Nanobody mutants against a predicted lactoylglutathione lyase

The target is a predicted lactoylglutathione lyase from Thermoactinomycetaceae, and the sequence shown may be one domain of it.

Target sequence: MYQKIHREGIEVHRWVEPSGIYETHLHVRDLKKSVSFYQNQLGLKLCYSEPERKLAFFWVGQARQQMLGLWEKPEDQIVRSHFAFSVSLRDLELAPAFLAEQGIKYRDFFGNPGGEPTVHSWMPAASLYFEDPDGHSLEYIALLPEGPRPELGAIPLSRWRELHQQIDKK

Starting nanobody, the first incumbent: QVQLVESGGGLVQPGGSLRLSCVASGFTLSDYVTNWFRQAPGKEREFVAGVDQTGRGTYYADSVKGRFTVSRDDAKNTVYLQMNSLKPEDTGVYYCKRSDYGGVDYLWGQGTQVTVSS

Every structure and every change in binding reported here comes from a computer model's prediction and not from a laboratory measurement. Residues are numbered sequentially along each chain, so nanobody positions do not follow an antibody numbering scheme.

The first mutant carries Val33Phe in CDR1 + Tyr106Ala in CDR3, and its predicted binding is weaker than the incumbent's. In the incumbent, Val33 packs against the target's Phe109 and Phe110, while Tyr106 makes only light contact with the target's Arg80, Arg107 and Glu131. The model does not place the mutant reliably, so its new contacts cannot be read. A larger ring at position 33 may crowd the two target phenylalanines, but the mutations are not separated. The starting design remains the incumbent.

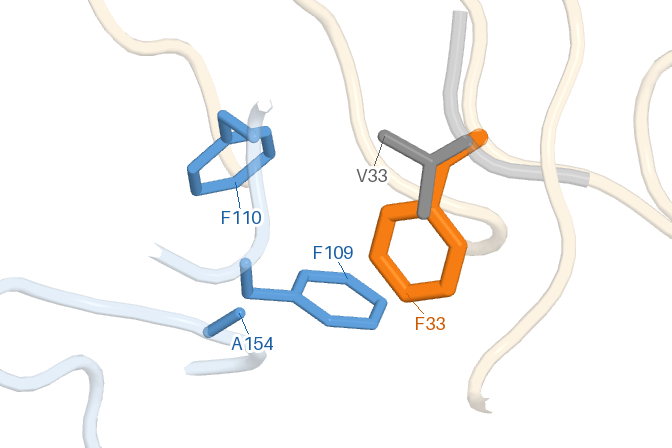
Close-up of Val33Phe, with the old side chain in gray, the new one in orange and the target's Phe109, Phe110 and Ala154 in blue. Here and below, any dashes link polar atoms that lie close in one sampled model; the text goes by what most predictions agree on, which may be fewer bonds.

Gly57Asn, a single mutation in CDR2, is predicted to diminish binding greatly. Gly57 has no side chain to offer and lies lightly against the target's Phe110, Leu152, Gly153 and Ala154. With asparagine there, no dependable placement emerges. One plausible reason is that the added side chain does not fit in this close-set spot while the rest of the loop stays as it is. The incumbent is unchanged.

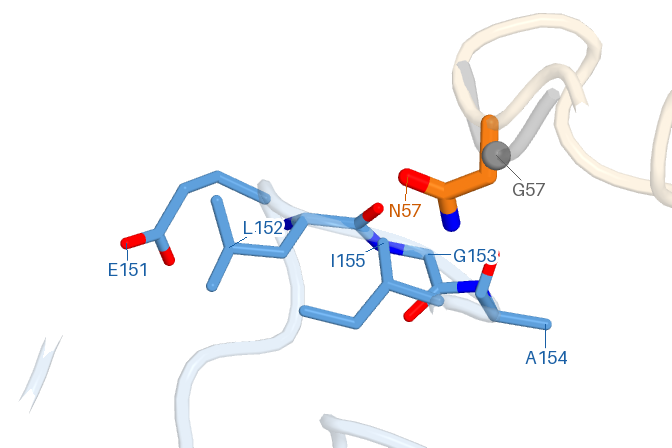
Close-up of Gly57Asn laid onto the earlier design's pose, with the target's Glu151, Leu152, Gly153, Ala154 and Ile155.

The next mutant combines Tyr59Trp in CDR2 + Gly102Tyr in CDR3, and its predicted binding is much weaker. Tyr59 packs on the target's Phe110, Asn112 and Pro156, and Gly102 uses its backbone to hydrogen-bond with the target's His82 and Ser137. Neither set of contacts can be traced in the mutant, whose pose is uncertain. Both mutations add bulk where the incumbent already sits close to the target, which may be the difficulty, though the pair does not show which one matters more. The starting design is kept.

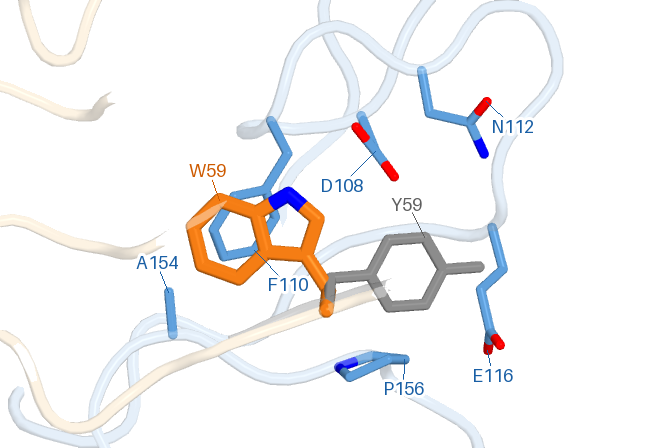
Close-up of Tyr59Trp laid onto the earlier design's pose, with the target's Asp108, Phe110, Asn112, Glu116, Ala154 and Pro156.

Gly57Lys in CDR2 + Val104Gly in CDR3 gives another mutant with much weaker predicted binding. Position 57 is the lightly touching glycine described above. Val104 does more: its backbone hydrogen-bonds with the target's Arg80, and its side chain packs on Arg80, Ser81 and His82. Glycine has no side chain with which to keep that packing, a likely cost, but the long, charged lysine arrives at the same time and the model gives no trustworthy pose. The incumbent stands.

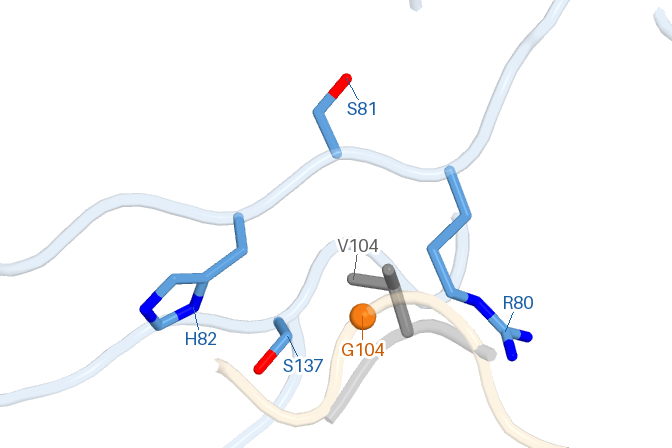
Close-up of Val104Gly, with the target's Arg80, Ser81, His82 and Ser137.

Arg56Tyr in CDR2 + Gly103Pro in CDR3 is also predicted to diminish binding by a large margin. Arg56 hydrogen-bonds through its side chain to the backbone of the target's Pro150 and Glu151 and packs on Glu151. Gly103 hydrogen-bonds through its own backbone with Arg80 of the target. Tyrosine removes a positive charge beside an acidic residue, and proline stiffens a flexible point in the loop; either could hurt, and the unsettled pose does not distinguish them. The incumbent does not change.

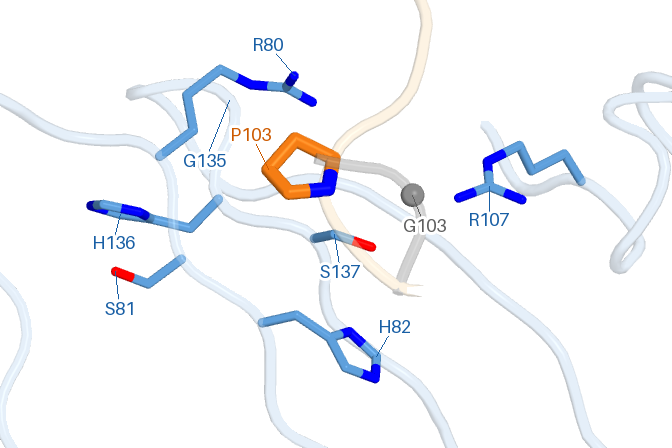
Close-up of Gly103Pro laid onto the earlier design's pose, with the target's Arg80, Ser81, His82, Arg107, Gly135, His136 and Ser137.

With Tyr59Ser alone, in CDR2, predicted binding is much stronger. The small serine gives up the tyrosine's packing on the target's Asn112 and Pro156 and keeps only that on Phe110. Meanwhile the nanobody's framework residue Phe47 gains packing on the target's Gly111. A smaller side chain at 59 may relieve crowding and let its neighbor sit closer, which would explain how a mutant with fewer contacts at the mutated position can be favored. This mutant becomes the incumbent.

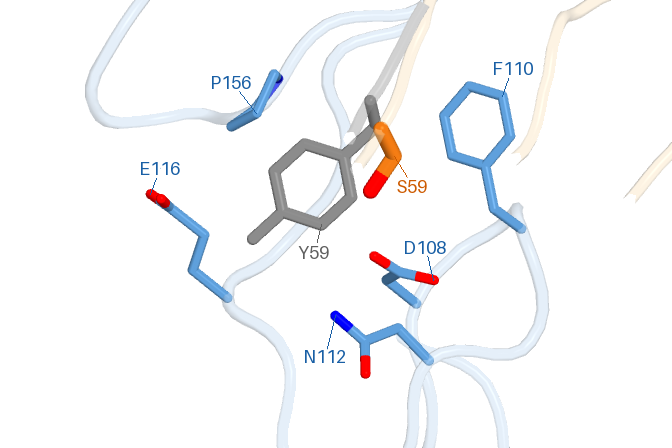
Close-up of Tyr59Ser, with the target's Asp108, Phe110, Asn112, Glu116 and Pro156.

Gln53Met + Gly57Asn, both in CDR2, is predicted to boost binding over the new incumbent. Gln53 only grazes the target's Phe109, whereas Met53 packs on it, as suits a greasy side chain beside an aromatic one. Asn57 now packs on Phe110 and Ala154 and hydrogen-bonds to the backbone of Leu152 and Ala154. Elsewhere, the nanobody's Glu44 forms a salt bridge with the target's Lys105, Phe47 reaches Pro113, and Ser59 hydrogen-bonds to Asp108. In exchange, Val33 and Asn35 lose their packing on Phe110, and Arg56 loses its hydrogen bond to the backbone of Pro150. Gly57Asn did poorly on its own in the starting design; here Ser59 is in place and Met53 arrives with it, and which of these makes the difference is not isolated. The double mutant is the new incumbent.

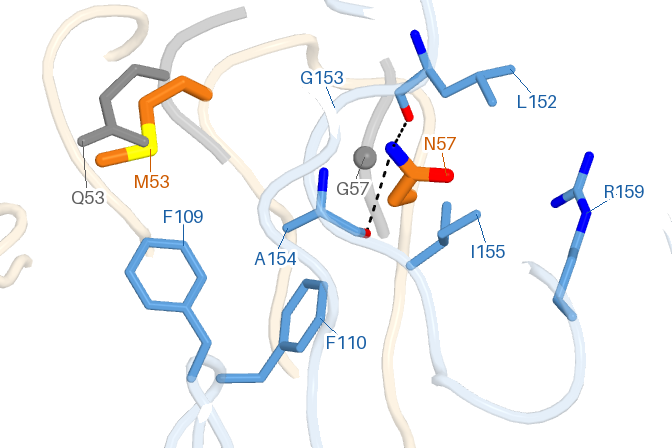
Close-up of Gly57Asn and Gln53Met, with the target's Phe109, Phe110, Leu152, Gly153, Ala154, Ile155 and Arg159.

Val33Ile in CDR1 + Asn57Ser in CDR2 yields weaker predicted binding. Ile33 keeps the valine's packing on the target's Phe109. Ser57 retains the hydrogen bonds to the backbone of Leu152 and Ala154 and the packing on Ala154, but not the packing on Phe110. Nearby, Asp52 stops packing on Ala154, Arg56 loses its hydrogen bond to the backbone of Glu151, and Ser59 loses the one to Asp108. The shorter serine may hold this edge less firmly, although the isoleucine cannot be excluded as a cause. The incumbent keeps Val33 and Asn57.

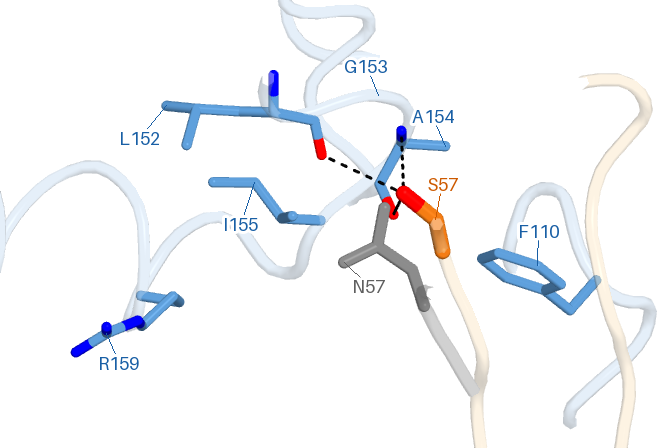
Close-up of Asn57Ser, with the target's Phe110, Leu152, Gly153, Ala154, Ile155 and Arg159.

For Ser99Tyr + Tyr106Glu, both in CDR3, predicted binding is stronger. Ser99 has no steady contact with the target; Tyr99 packs on and hydrogen-bonds to Arg107, and also hydrogen-bonds to the backbone of Phe109, Phe110 and Gly111. Tyr106 packs on the target's Arg80, and Glu106 replaces that with a salt bridge, at the price of lying near the like-charged Glu131. Val33 regains its packing on Phe110, while Val104 loses His82. Tyrosine's size and polarity suit the new contacts at 99, and opposite charges suit 106, but the two contributions are not separated. This mutant takes over as the incumbent.

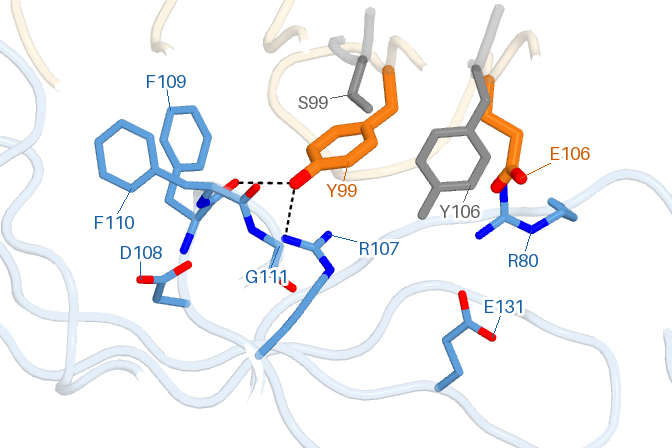
Close-up of Ser99Tyr and Tyr106Glu, with the target's Arg80, Arg107, Asp108, Phe109, Phe110, Gly111 and Glu131.

Gly50Leu, a lone mutation in CDR2, is predicted to diminish binding greatly. Gly50 just brushes the target's Phe110. Leucine is greasy enough to suit a phenylalanine, so the likelier problem is its size in a place that holds only a glycine, though the model offers no reliable pose to confirm this. The incumbent is retained.

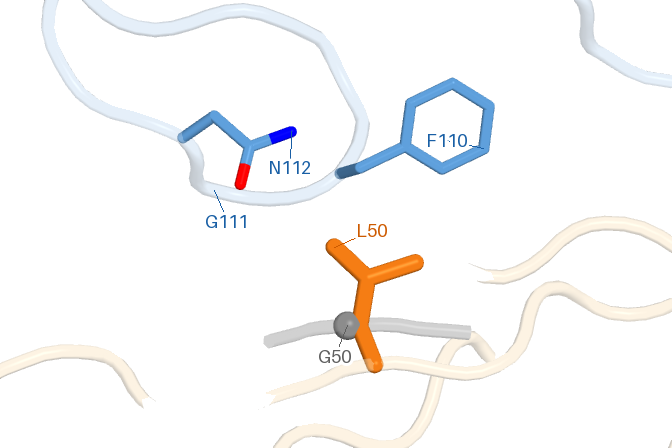
Close-up of Gly50Leu, with the target's Phe110, Gly111 and Asn112.

Gly50Arg in CDR2 + Tyr99Phe in CDR3 again leaves predicted binding much weaker. At position 50, a long, charged side chain replaces glycine's light touch on Phe110. At 99, phenylalanine keeps the ring but lacks the hydroxyl group, so it cannot reproduce the tyrosine's side-chain hydrogen bonds to Arg107 and to the backbone of Phe109, Phe110 and Gly111. Either change could be costly, and the pose is too uncertain to apportion the loss. The incumbent still has Gly50 and Tyr99.

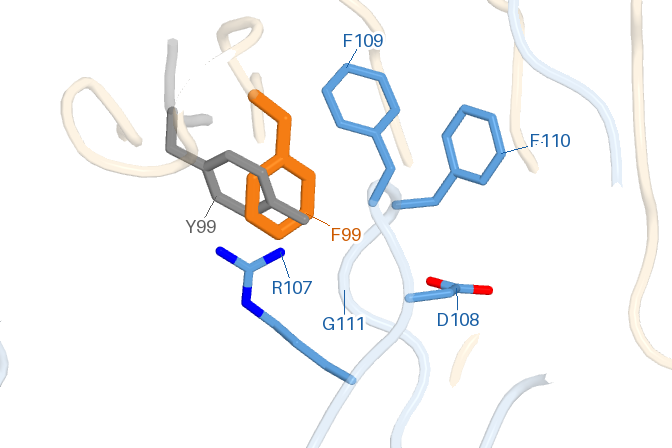
Close-up of Tyr99Phe, with the target's Arg107, Asp108, Phe109, Phe110 and Gly111.

Gly102Ala + Val104Met, both in CDR3, leaves predicted binding about the same. Ala102 preserves the backbone hydrogen bonds with the target's His82 and Ser137 and adds packing on His82. Met104 packs on Arg80 and Ser81, as the valine does, and also on His82. These are modest, greasy substitutions that leave the existing contacts in place, which fits the flat result; the contacts do not explain why the extra packing brings no gain. With no improvement, the incumbent is not replaced.

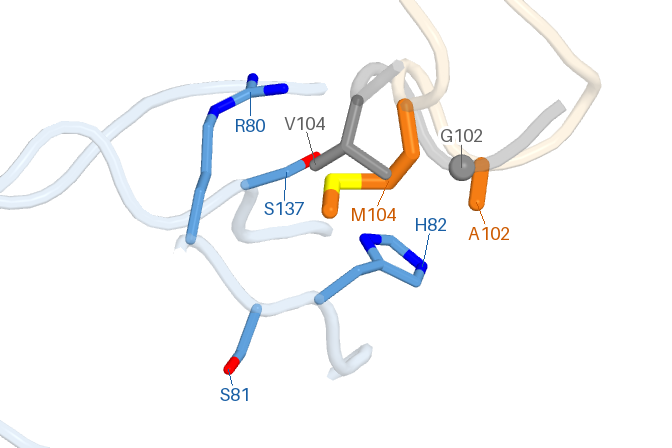
Close-up of Val104Met and Gly102Ala, with the target's Arg80, Ser81, His82 and Ser137.

Asn35Tyr in CDR1 + Tyr101Asn in CDR3 produces much weaker predicted binding. Tyr35 exchanges the asparagine's hydrogen bond to the backbone of Phe110 for one to the backbone of Phe109, and packs on both phenylalanines. Tyr101 packs on the target's Phe109, His120 and Trp122 and hydrogen-bonds to the latter two; Asn101 manages only slight contact with Phe109 and Tyr129. Val104 gains His82, but Val33 loses Phe110, Met53 loses Phe109 and Ser59 loses Asp108. Giving up the aromatic ring at 101 is a probable contributor, though Tyr35 may share in the loss. The incumbent survives.

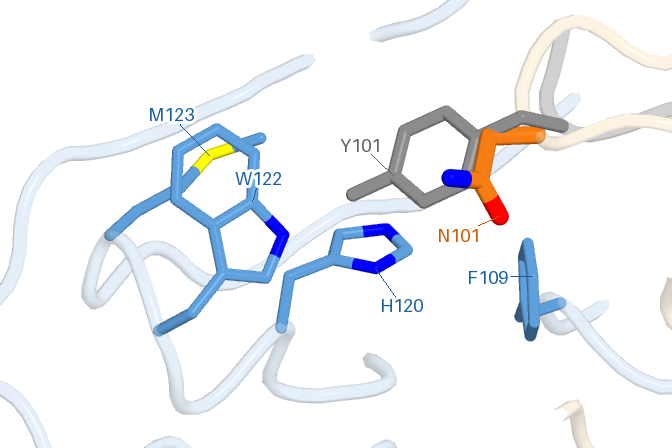
Close-up of Tyr101Asn, with the target's Phe109, His120, Trp122 and Met123.

Gly50Asn in CDR2 + Gly102Ser in CDR3 is predicted to diminish binding greatly. Gly50 touches Phe110 lightly, and Gly102 makes its backbone hydrogen bonds with His82 and Ser137. The model finds no dependable pose for the mutant, so the fate of those bonds is unknown. Added bulk at 50 may be to blame, as leucine alone was unfavorable there, but serine's share remains open. The incumbent carries on.

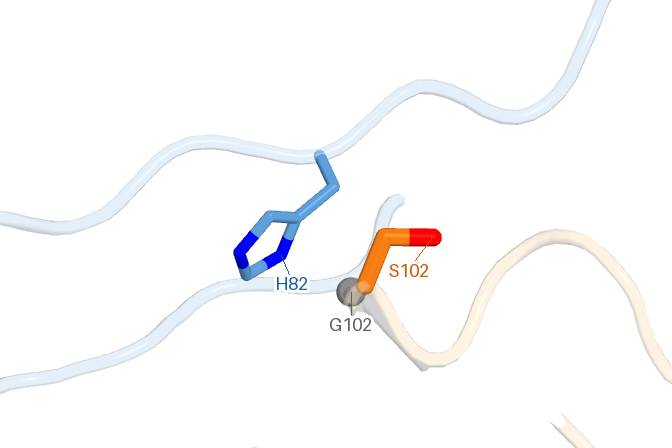
Close-up of Gly102Ser, with the target's His82.

Asn57Arg + Ser59Asn, both in CDR2, gives weaker predicted binding. Arg57 packs on the target's Phe110 and Ile155 and hydrogen-bonds to the backbone of Leu152, but loses the asparagine's packing on Ala154 and hydrogen bond to its backbone. Asn59 matches the serine's contacts: hydrogen bonds to Asp108 and Asn112, and packing on Phe110. Val104 gains His82, while Asp52 and Arg56 lose their hydrogen bonds to the backbone of Ala154 and Glu151. The larger, charged arginine may disturb this edge, but the mutations are not tested apart. The incumbent is unchanged.

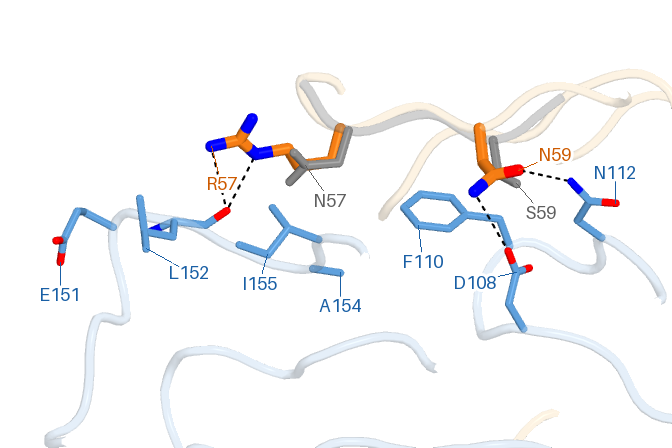
Close-up of Asn57Arg and Ser59Asn, with the target's Asp108, Phe110, Asn112, Glu151, Leu152, Ala154 and Ile155.

The overall best is therefore the Ser99Tyr + Tyr106Glu mutant, which also carries Gln53Met, Gly57Asn and Tyr59Ser. Its predicted binding is much stronger than that of the starting design.

Final nanobody: QVQLVESGGGLVQPGGSLRLSCVASGFTLSDYVTNWFRQAPGKEREFVAGVDMTGRNTSYADSVKGRFTVSRDDAKNTVYLQMNSLKPEDTGVYYCKRYDYGGVDELWGQGTQVTVSS

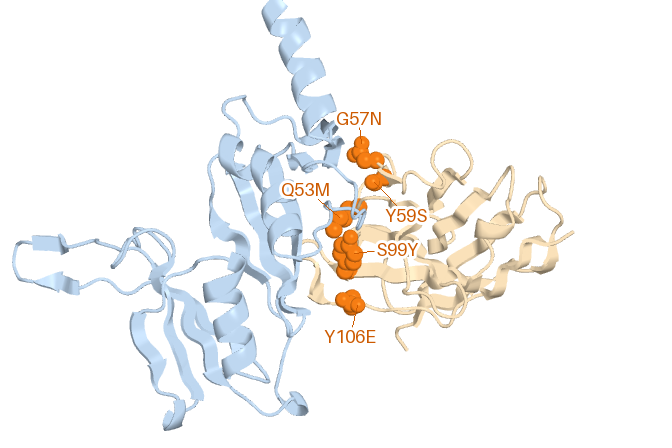
The whole final complex, with the target in pale blue, the nanobody in pale orange and the side chains that differ from the start as orange spheres.

What this target wants, according to the predictions, is a binder that closes around its loop from Phe109 to Pro113 and also holds the neighboring edges. In CDR2, position 59 favors a small side chain: serine alone gave a large predicted gain over tyrosine. Position 50 is best left as glycine, since leucine alone was strongly unfavorable and the pairs containing arginine or asparagine also fared badly. Asparagine at 57 can hydrogen-bond to the target backbone at Leu152 and Ala154, but its benefit depends on context and was seen only alongside Met53 and Ser59. Methionine at 53 offers greasy packing for Phe109, with the same doubt about credit.

In CDR3, a tyrosine at 99 that can both pack and hydrogen-bond suits Arg107 and the adjoining backbone, and an acidic residue at 106 suits Arg80, although these two were favored together. An aromatic, polar side chain at 101 matches Phe109, His120 and Trp122. Positions 102 and 103 contribute backbone hydrogen bonds; alanine at 102 seems tolerable, while larger residues there and proline at 103 appeared only in unfavorable pairs. A modest greasy side chain at 104 suits the stretch from Arg80 to His82. At 33, valine remains the preferred choice over phenylalanine or isoleucine, though neither was tested alone. Phe47 and Glu44 support the interface in the model through Phe110 to Pro113 and Lys105, but neither was mutated, so their importance is inferred from contacts only. The main things to avoid are bulk at the tight glycine at 50 and the loss of side chains that already hold several target residues at once.